User: I want to understand the face of a small protein that a nanobody is modelled to cover: a patch of strands and loops where greasy side chains sit beside charged and polar ones. The target is a cupin from Minwuia, possibly one domain of a longer protein.
Target: MDRNAFEAGLARDGFDNAGVREMPPGCHNDAHAHDFEVRALVLEGHITVACADETRECGPGDVLTMAADREHTEDVGADGLKFIVGRKYG
Starting nanobody: QVQLQESGGGLVQAGGSLRLSCAASGSTFSNKAVGWYRQAPGKQREFVAISYGDNTRYAGSVKGRFTISRDNAKNTVYLQMNSLEPEDTAVYYCNVFRAFGEYWGQGTQVTVSA

In silico complex, binder last:
């Protein structure tokens, strides 16, 4: 997805744009949840996100979504991760 | 739930040293990226140092003066701050890097007097 279109969609749909974030290569986060809904656009690198019923690998141009309070793990690929994160509370 | 507790801040004269500690409960640091950030009054929070696996990285303004280390047996990450300058005055926060958001403690105040 195009970056400008993704960011316009965040604003249209009431997401706070947290901006570009980076994660180091090989980072792992154990199962956790957060009280906000997520939309993210991967710019560089890869991330694998696992829930109880699915696992998704996202690379450049992929859009990742996560419901509020959904438990998940995170694994960042060997080439790191650079992505845009949108958060929606409530 | 992971809980983080920073300590070791205080008042120090320029040229002095402090060691900050960040202790975790509810999870281990051994497979996580752990960092230190700081925020001076009226300024944006800025990166200071990060440790993940055997790797470390520092902001240019602190390289050579600050050292991040970890003690996995104590589940604690340290920031050794040497040759402190007044511009190092800030609240220092540790955090565990998560993809979609970061969790911060209350922080520990470091004040460097001229």
């Amino acid at each position: 997805m195009d970056r400008n279109a993704f960011e316009a969609g965040l604003a249209r749909d009431g997401f706070d744009n947290a901006g570009v974030r980076e994660m180091p290569p090989g980072c792992h986060n154990d199962a956790h949840a957060h009280d906000f809904e997520v939309r993210a656009l991967v710019l560089e690198g890869h991330i694998t996100v696992a829930c109880a019923d699915e696992t998704r690998e996202c690379g450049p141009g992929d859009v990742l979504t996560m419901a509020a309070d959904r438990e998940h793990t995170e694994d960042v690929g060997a080439d790191g991760l650079k992505f845009i994160v949108g958060r929606k509370y409530g | 739930q992971v809980q983080l507790q920073e300590s070791g801040g205080g008042l120090v004269q320029a040229g002095g040293s402090l060691r900050l500690s960040c202790a975790a409960s509810g999870s281990t640091f051994s497979n996580k990226a752990v960092g230190w950030y700081r925020q001076a009054p009226g300024k944006q929070r800025e990166f200071v140092a990060i440790s993940y696996g055997d790797n470390t990285r520092y902001a240019g303004s602190v390289k050579g003066r600050f050292t991040i280390s970890r003690d996995n047996a104590k589940n604690t990450v340290y920031l050794q701050m040497n040759s402190l300058e007044p511009e190092d005055t800030a609240v220092y926060y540790c955090n565990v890097f998560r993809a979609f958001g970061e969790y911060w403690g209350q922080g520990t105040q470091v004040t460097v007097s001229a």
What does that patch offer a binder?

Advisor: Cupins are known for their β-barrel fold. Here the strands supply a greasy area from target residues V38, I47, L64, F83 and V85, with M23 nearby. E74, R21 and R87 add charge. Loops contribute P24 and P25, F36, D30 and the histidines H32 and H34. A good partner therefore needs nonpolar surface and well-placed polar groups together. All of this, structures and outcomes alike, is computed by a prediction model, and no experiment has checked it. Binder residues are numbered straight along the chain. The starting nanobody has no pose the model is sure of, so its contacts can't be listed.

User: Start with the third loop, CDR3. What about the double mutant F100→Y + Y103→F, which moves a hydroxyl from one ring to the other?

Advisor: With no reliable pose for the parent, we can't say what either ring touches. The mutant is predicted to bind more weakly, and the parent stays. The mutant's pose is just as uncertain, so the contacts offer no explanation.

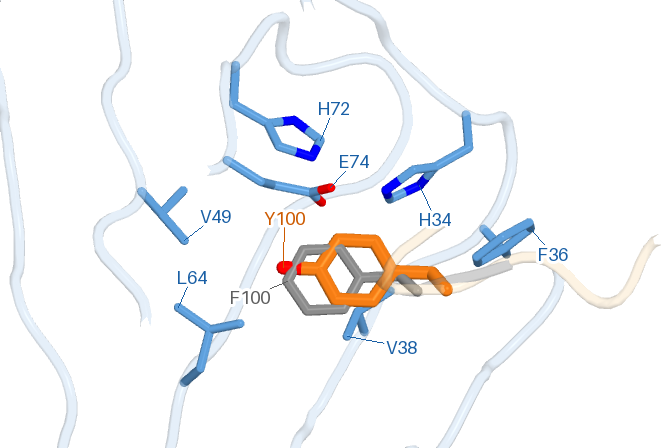
Binder mutation F100→Y near target residues F36, V38, L64 and E74, with the old side chain gray, the new one orange and the target blue. In every panel, a dashed line is a polar contact in that particular model; the text follows the consensus of the predictions, so the two can differ.

User: And S27→A in CDR1 + A99→E in CDR3? One loses a hydroxyl, the other gains a negative charge.

Advisor: The old contacts are again unknown. This mutant, too, is predicted to bind more weakly, so the parent is unchanged. Neither mutation is tested alone, and without a dependable pose any reason would be a guess.

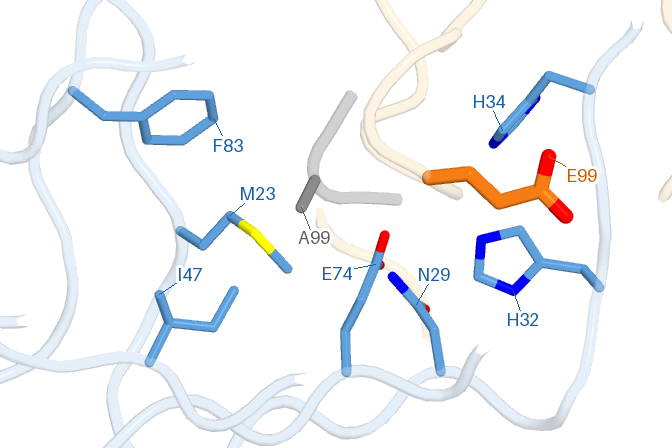
Binder mutation A99→E near target residues M23, I47, E74 and F83.

User: Next is A33→L in CDR1 + G101→D in CDR3: a larger nonpolar side chain and a new acidic one.

Advisor: Both start from residues with no known contacts. The mutant is predicted to bind far more tightly, and it becomes the parent, carrying L33 and D101. The model now settles on a pose. L33 lies against target M23 and P24, while D101 rests on F36 and its backbone hydrogen-bonds to R21. Leucine probably helps by offering more nonpolar surface than alanine, but the two mutations arrive together and can't be ranked.

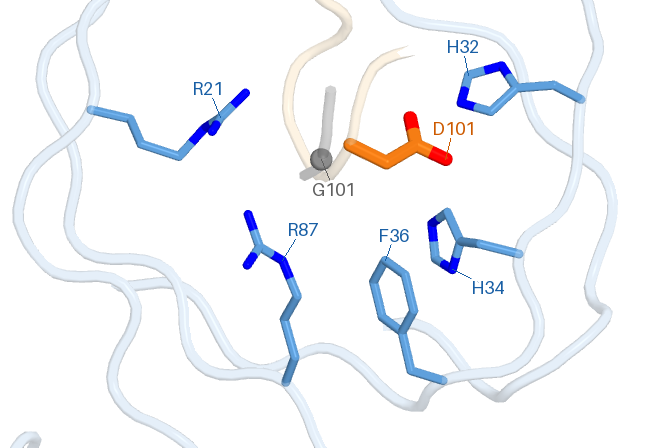
Binder mutation G101→D near target residues R21, F36 and R87.

User: Now that there is a pose, what happens with N31→T in CDR1 + A99→I in CDR3?

Advisor: In the parent, N31 pairs backbone to backbone with target H28. A99 hydrogen-bonds through its backbone to R21 and E74, and its small side chain sits against E74 and F83. The mutant is predicted to bind far more weakly, so the parent stays. The confident pose is lost, leaving no new contacts to read. Both replacements are modest in size, and nothing in the contacts shows which one does the damage.

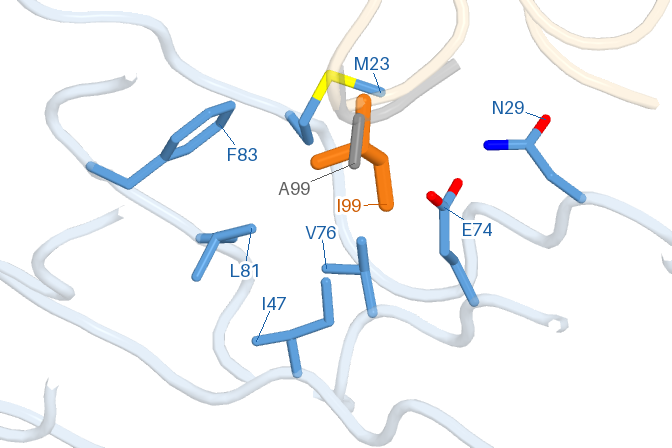
Binder mutation A99→I near target residues M23, I47, E74 and F83.

User: What about Y52→Q in CDR2 + F100→H in CDR3? Both swap a large ring for something more polar or smaller.

Advisor: Y52 lies on target P24, P25 and C27, and its side chain hydrogen-bonds to the backbone of P25, G26 and C27. F100 is surrounded by F36, V38, L64, E74, F83 and V85, with a backbone hydrogen bond to R87. Predicted binding becomes far weaker; the parent holds. No dependable pose remains. A likely reason is that histidine is more polar than phenylalanine and suits that greasy setting less well, though losing the tyrosine may matter as much.

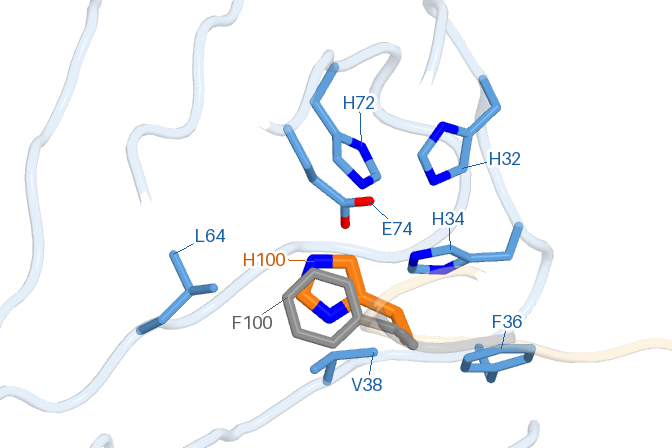
Binder mutation F100→H near target residues F36, V38, L64 and E74.

User: Suppose position 52 takes a charge instead: Y52→E + F97→S, the second in CDR3.

Advisor: Y52 has the proline contacts and backbone hydrogen bonds just described, whereas F97 only grazes target M23 and N29. The mutant is predicted to bind more weakly, and the parent is kept. E52 retains contact with C27 alone, and S97 grazes R21 and N29. In CDR1, S27, N31 and K32 also lose hydrogen bonds to the D30 and H28 region. Glutamate has no aromatic ring to lay on the prolines, which may explain part of the loss.

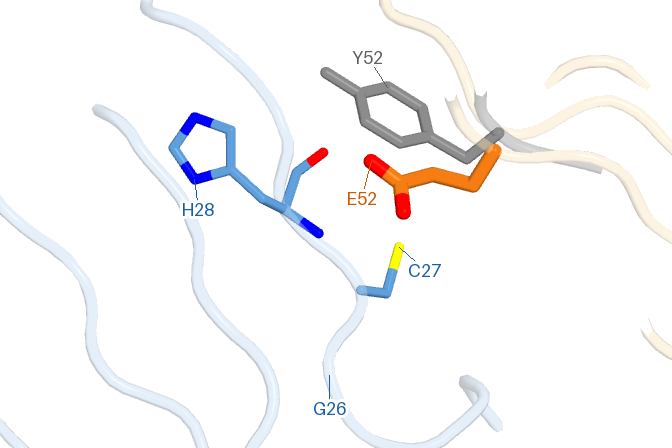
Binder mutation Y52→E near target residues G26, C27 and H28, with the old binder laid onto the new pose.

User: Then A99→W + F100→L, neighbors in CDR3. One side chain grows a great deal, the other shrinks.

Advisor: A99 is the small residue against target E74 and F83; F100 fills the greasy area around F36, V38 and L64. This mutant is predicted to bind far more weakly, so the parent remains. Its pose is no longer trustworthy. Tryptophan may simply be too bulky where alanine sat, but the lost phenylalanine ring could be to blame as well.

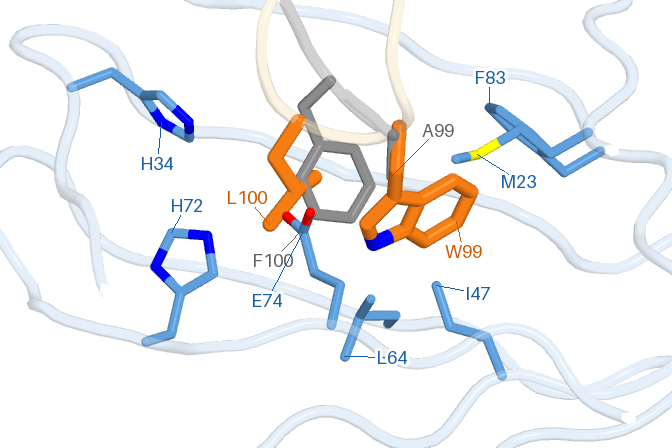
Binder mutations A99→W and F100→L near target residues M23, L64, E74 and F83.

User: What of a triple mutant, K32→Q in CDR1 + Y52→W in CDR2 + R98→I in CDR3?

Advisor: K32 forms a salt bridge with target D30, touches H28 and hydrogen-bonds to its backbone. Y52 covers the prolines. R98 lies along N29 and H32, hydrogen-bonds to H32, and reaches R21 through its backbone. The mutant is predicted to bind far more weakly, and the parent stays. No firm pose survives. Glutamine and isoleucine both remove a positive charge, a plausible cause, yet the three mutations can't be separated.

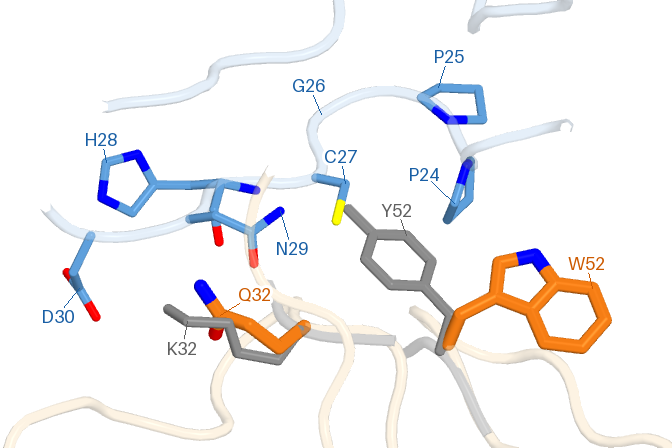
Binder mutations Y52→W and K32→Q near target residues P24, P25, C27 and D30, with the mutant laid onto the earlier pose.

User: Let me ask about L33→A + R98→G, which trims a side chain in CDR1 and another in CDR3.

Advisor: L33 covers target M23 and P24, and R98 holds N29 and H32 as before. Predicted binding is far weaker, so neither mutation is kept. A33 only grazes C27, H28 and N29. G98 keeps the backbone hydrogen bond to R21 but has no side chain to reach N29 or H32. Hydrogen bonds from S27, N31 and K32 disappear too. Lost side-chain contact is the simplest reading, with the blame shared between the two positions.

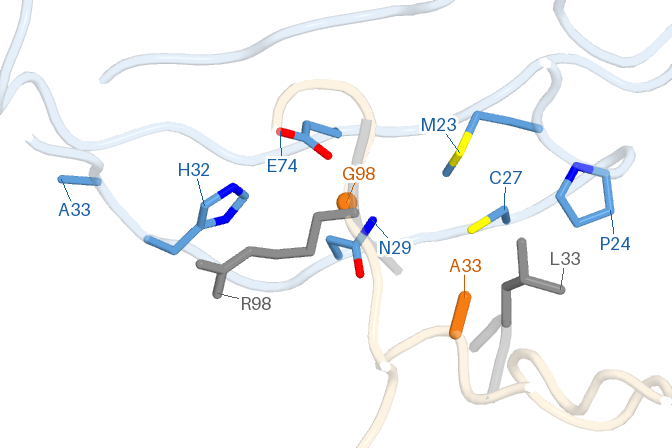
Binder mutations L33→A and R98→G near target residues M23, P24, N29 and H32.

User: And N31→S + K32→M in CDR1, together with F97→S in CDR3? That gives up the lysine's charge.

Advisor: N31 pairs with the backbone of target H28, K32 bridges to D30, and F97 merely grazes M23 and N29. The mutant is predicted to bind more tightly. It becomes the parent, adding S31, M32 and S97 to L33 and D101. The S31 side chain now hydrogen-bonds to the backbone of D30, and F100 gains contact with H34. M32 and S97 do little at the surface. Yet S27 loses its hydrogen bond to D30, and D101 loses its backbone bond to R21. The contacts therefore don't clearly account for the gain. At least in this combination, the lysine salt bridge seems dispensable.

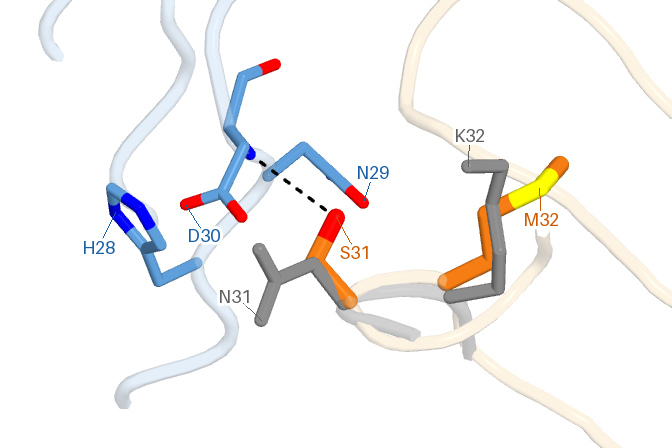
Binder mutations N31→S and K32→M near target residues H28, N29 and D30, with the old binder laid onto the new pose.

User: From this parent, try A99→Y + E102→L, both in CDR3.

Advisor: A99 still touches target E74 and F83 and hydrogen-bonds through its backbone to R21 and E74. E102 is only lightly in contact with R21 and R87. The mutant is predicted to bind far more weakly, and the parent stands. The pose becomes unreliable. Tyrosine is much larger than alanine, and leucine removes a negative charge near two arginines; either could hurt.

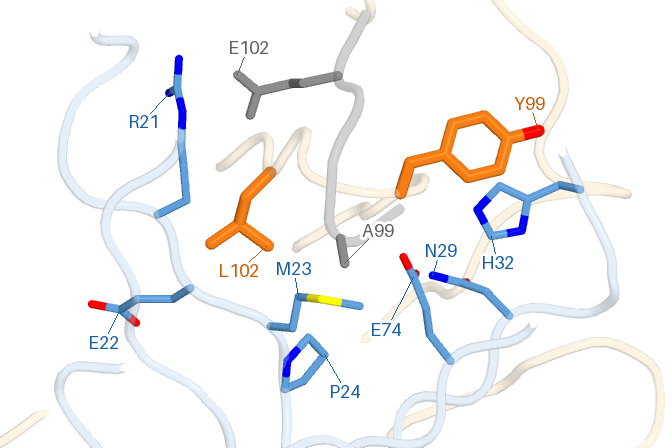
Binder mutations A99→Y and E102→L near target residues R21, M23, H32 and E74.

User: Position 52 comes up again, this time as Y52→W + A99→V.

Advisor: In this parent, Y52 lies on target P24 and C27, and A99 has its usual place by E74 and F83. The mutant is predicted to bind more tightly and becomes the parent, now with W52 and V99. W52 keeps P24 and C27 and adds a side-chain hydrogen bond to the backbone of P25. V99 keeps both backbone hydrogen bonds and extends its contact to M23 and I47. Valine's extra nonpolar surface probably helps, though the tryptophan may contribute. W52 also appeared in the failed triple mutant, so its partners and background matter.

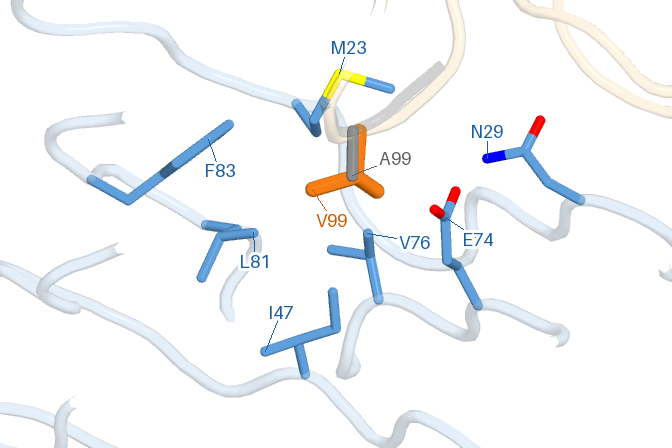
Binder mutation A99→V near target residues M23, I47, E74 and F83.

User: What about the edge of the site: R57→N in CDR2 + S97→R in CDR3?

Advisor: R57 brushes target P24 and P25, and S97 brushes R21 and N29. The mutant is predicted to bind about as tightly as the parent, which is retained. N57 has no steady contact. R97 now lies on M23, but the neighboring R98 loses its backbone hydrogen bond to R21. A small gain and a small loss may cancel out.

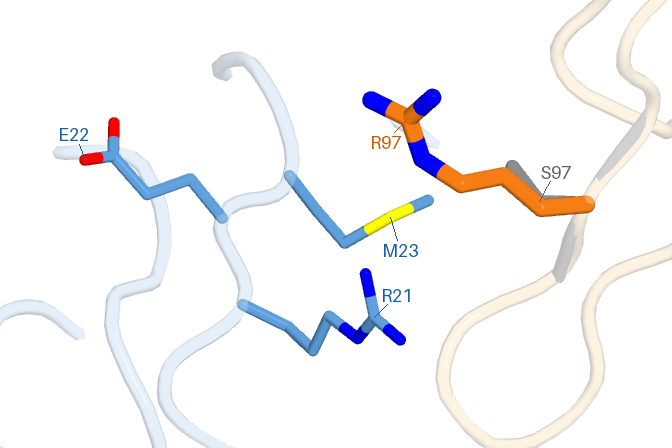
Binder mutation S97→R near target residues R21, E22 and M23.

User: Then S31→G in CDR1 + D101→H in CDR3.

Advisor: The S31 side chain hydrogen-bonds to the backbone of target D30, while D101 rests on F36. The mutant is predicted to bind more weakly, so the parent stays. H101 still rests on F36, but G31 only grazes H28 and N29. Glycine has no side chain to replace the serine's hydrogen bond, a likely contributor, although the change from acid to histidine isn't ruled out.

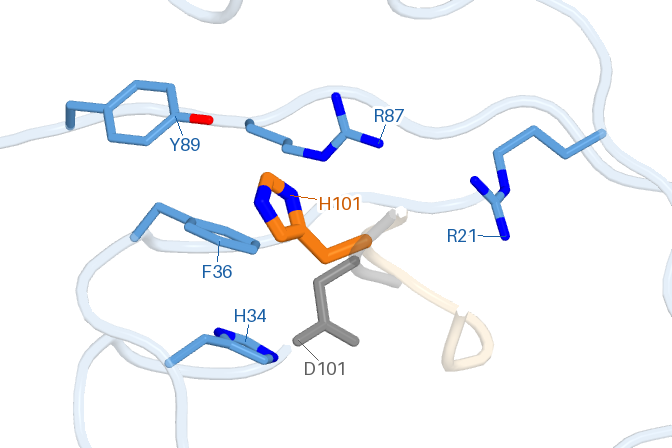
Binder mutation D101→H near target residues R21, F36 and R87.

User: Would a ring suit position 33? Consider L33→Y + D101→S.

Advisor: L33 covers target M23 and P24; D101 is against F36. Predicted binding turns out far weaker, and the parent is unchanged. Oddly, Y33 keeps those contacts, adds C27 and hydrogen-bonds to the backbone of P24, while S101 still meets F36. The one listed loss is E102 against R21. That seems too little to explain so large a drop, and it shows that more contacts need not mean better predicted binding.

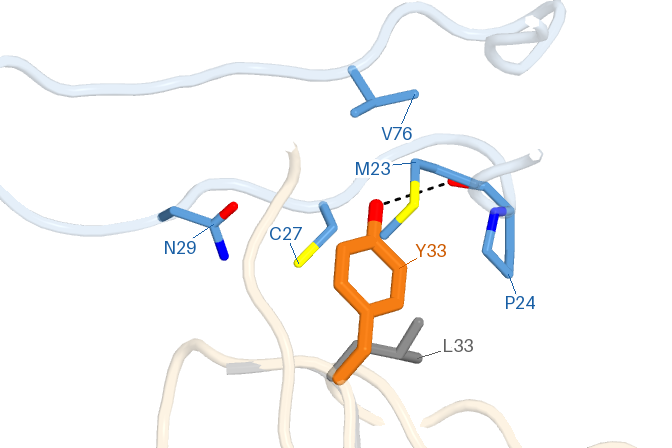
Binder mutation L33→Y near target residues M23, P24, C27 and N29.

User: A subtler pair: L33→I + W52→Y.

Advisor: L33 sits on target M23 and P24. W52 lies on P24 and C27 and hydrogen-bonds to the backbone of P25. The mutant is predicted to bind more weakly, leaving the parent in place. I33 keeps its contacts and adds C27, but Y52 lacks the hydrogen bond to P25. That missing bond is the clearest candidate, though isoleucine's different shape may also count.

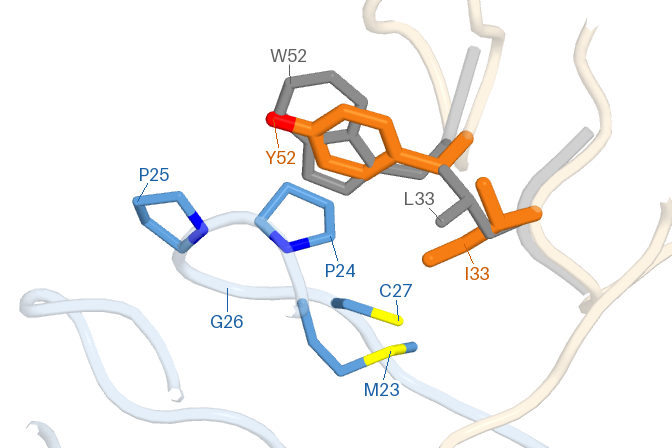
Binder mutations L33→I and W52→Y near target residues M23, P24, P25 and C27.

User: And V99→P + D101→M in CDR3?

Advisor: V99 touches target M23, I47, E74 and F83, with backbone hydrogen bonds to R21 and E74; D101 meets F36. This mutant is predicted to bind more weakly, and the parent is kept. P99 holds the same side-chain contacts but loses the backbone bond to E74. M101 meets F36 and also R87. Proline's backbone is less able to hydrogen-bond than valine's, which fits the lost link, while the effect of removing the aspartate remains unresolved.

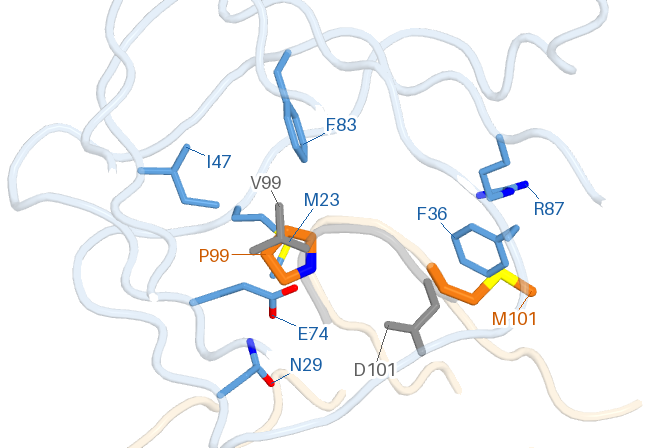
Binder mutations V99→P and D101→M near target residues F36, I47, E74 and R87.

User: One more combination: L33→W in CDR1 + F100→Y + D101→G in CDR3.

Advisor: L33 covers target M23 and P24. F100 touches V38, L64, E74 and F83 and hydrogen-bonds through its backbone to R87. D101 lies on F36. The mutant is predicted to bind far more weakly, so the parent stays. The confident pose is gone. Tyrosine's added hydroxyl may be unwelcome among greasy residues, but three mutations at once leave the cause open.

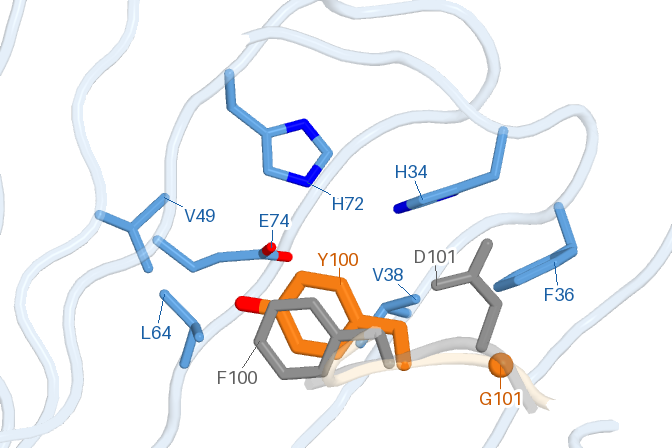
Binder mutations F100→Y and D101→G near target residues F36, V38, L64 and E74.

User: So which design comes out best, and what does it carry?

Advisor: It is the current parent, with S31, M32, L33, W52, S97, V99 and D101 replacing the starting residues. It is predicted to bind far more tightly than the starting nanobody, with a confident modelled interface.
Best design: QVQLQESGGGLVQAGGSLRLSCAASGSTFSSMLVGWYRQAPGKQREFVAISWGDNTRYAGSVKGRFTISRDNAKNTVYLQMNSLEPEDTAVYYCNVSRVFDEYWGQGTQVTVSA

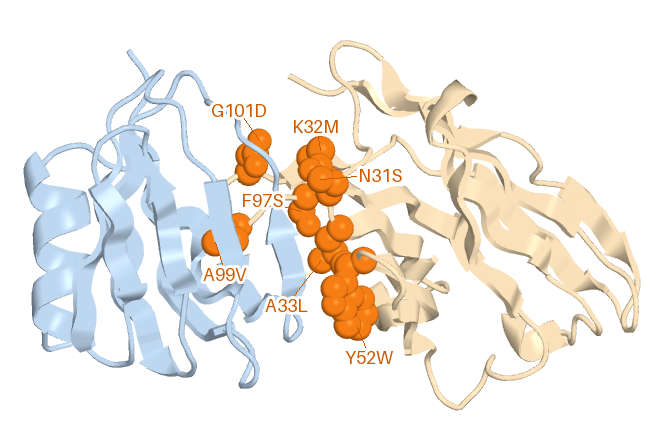
The whole modelled complex, with the target pale blue, the binder pale orange and the side chains that differ from the start shown as orange spheres.

User: What does this target want from a binder, then?

Advisor: The predictions favor a CDR3 that does most of the work. At 100, they favor phenylalanine against target V38, L64 and F83; tyrosine, histidine and leucine appear only in weaker mutants. At 99, a compact nonpolar residue looks best, and valine is the one replacement found in an improved design. Glutamate, isoleucine, tryptophan, tyrosine and proline all appear in losing combinations, so bulk, charge and a disrupted backbone are risks there.

At 33, leucine is favored over M23 and P24, with alanine, isoleucine, tyrosine and tryptophan all in weaker mutants. At 52, a broad aromatic residue suits P24 and C27, and tryptophan has the edge over tyrosine in the later background. Glutamine and glutamate are best avoided. At 31, serine's small polar side chain can reach the backbone of D30, whereas glycine can't.

Keep R98 for N29 and H32, and the acids D101 and E102 near F36 and R21, with some doubt: their replacements were always tested alongside other mutations. Positions 32, 57 and 97 look more forgiving, since their side chains touch little in the best design. Above all, judge a mutation in its setting, because contact lists alone don't always foretell the predicted outcome.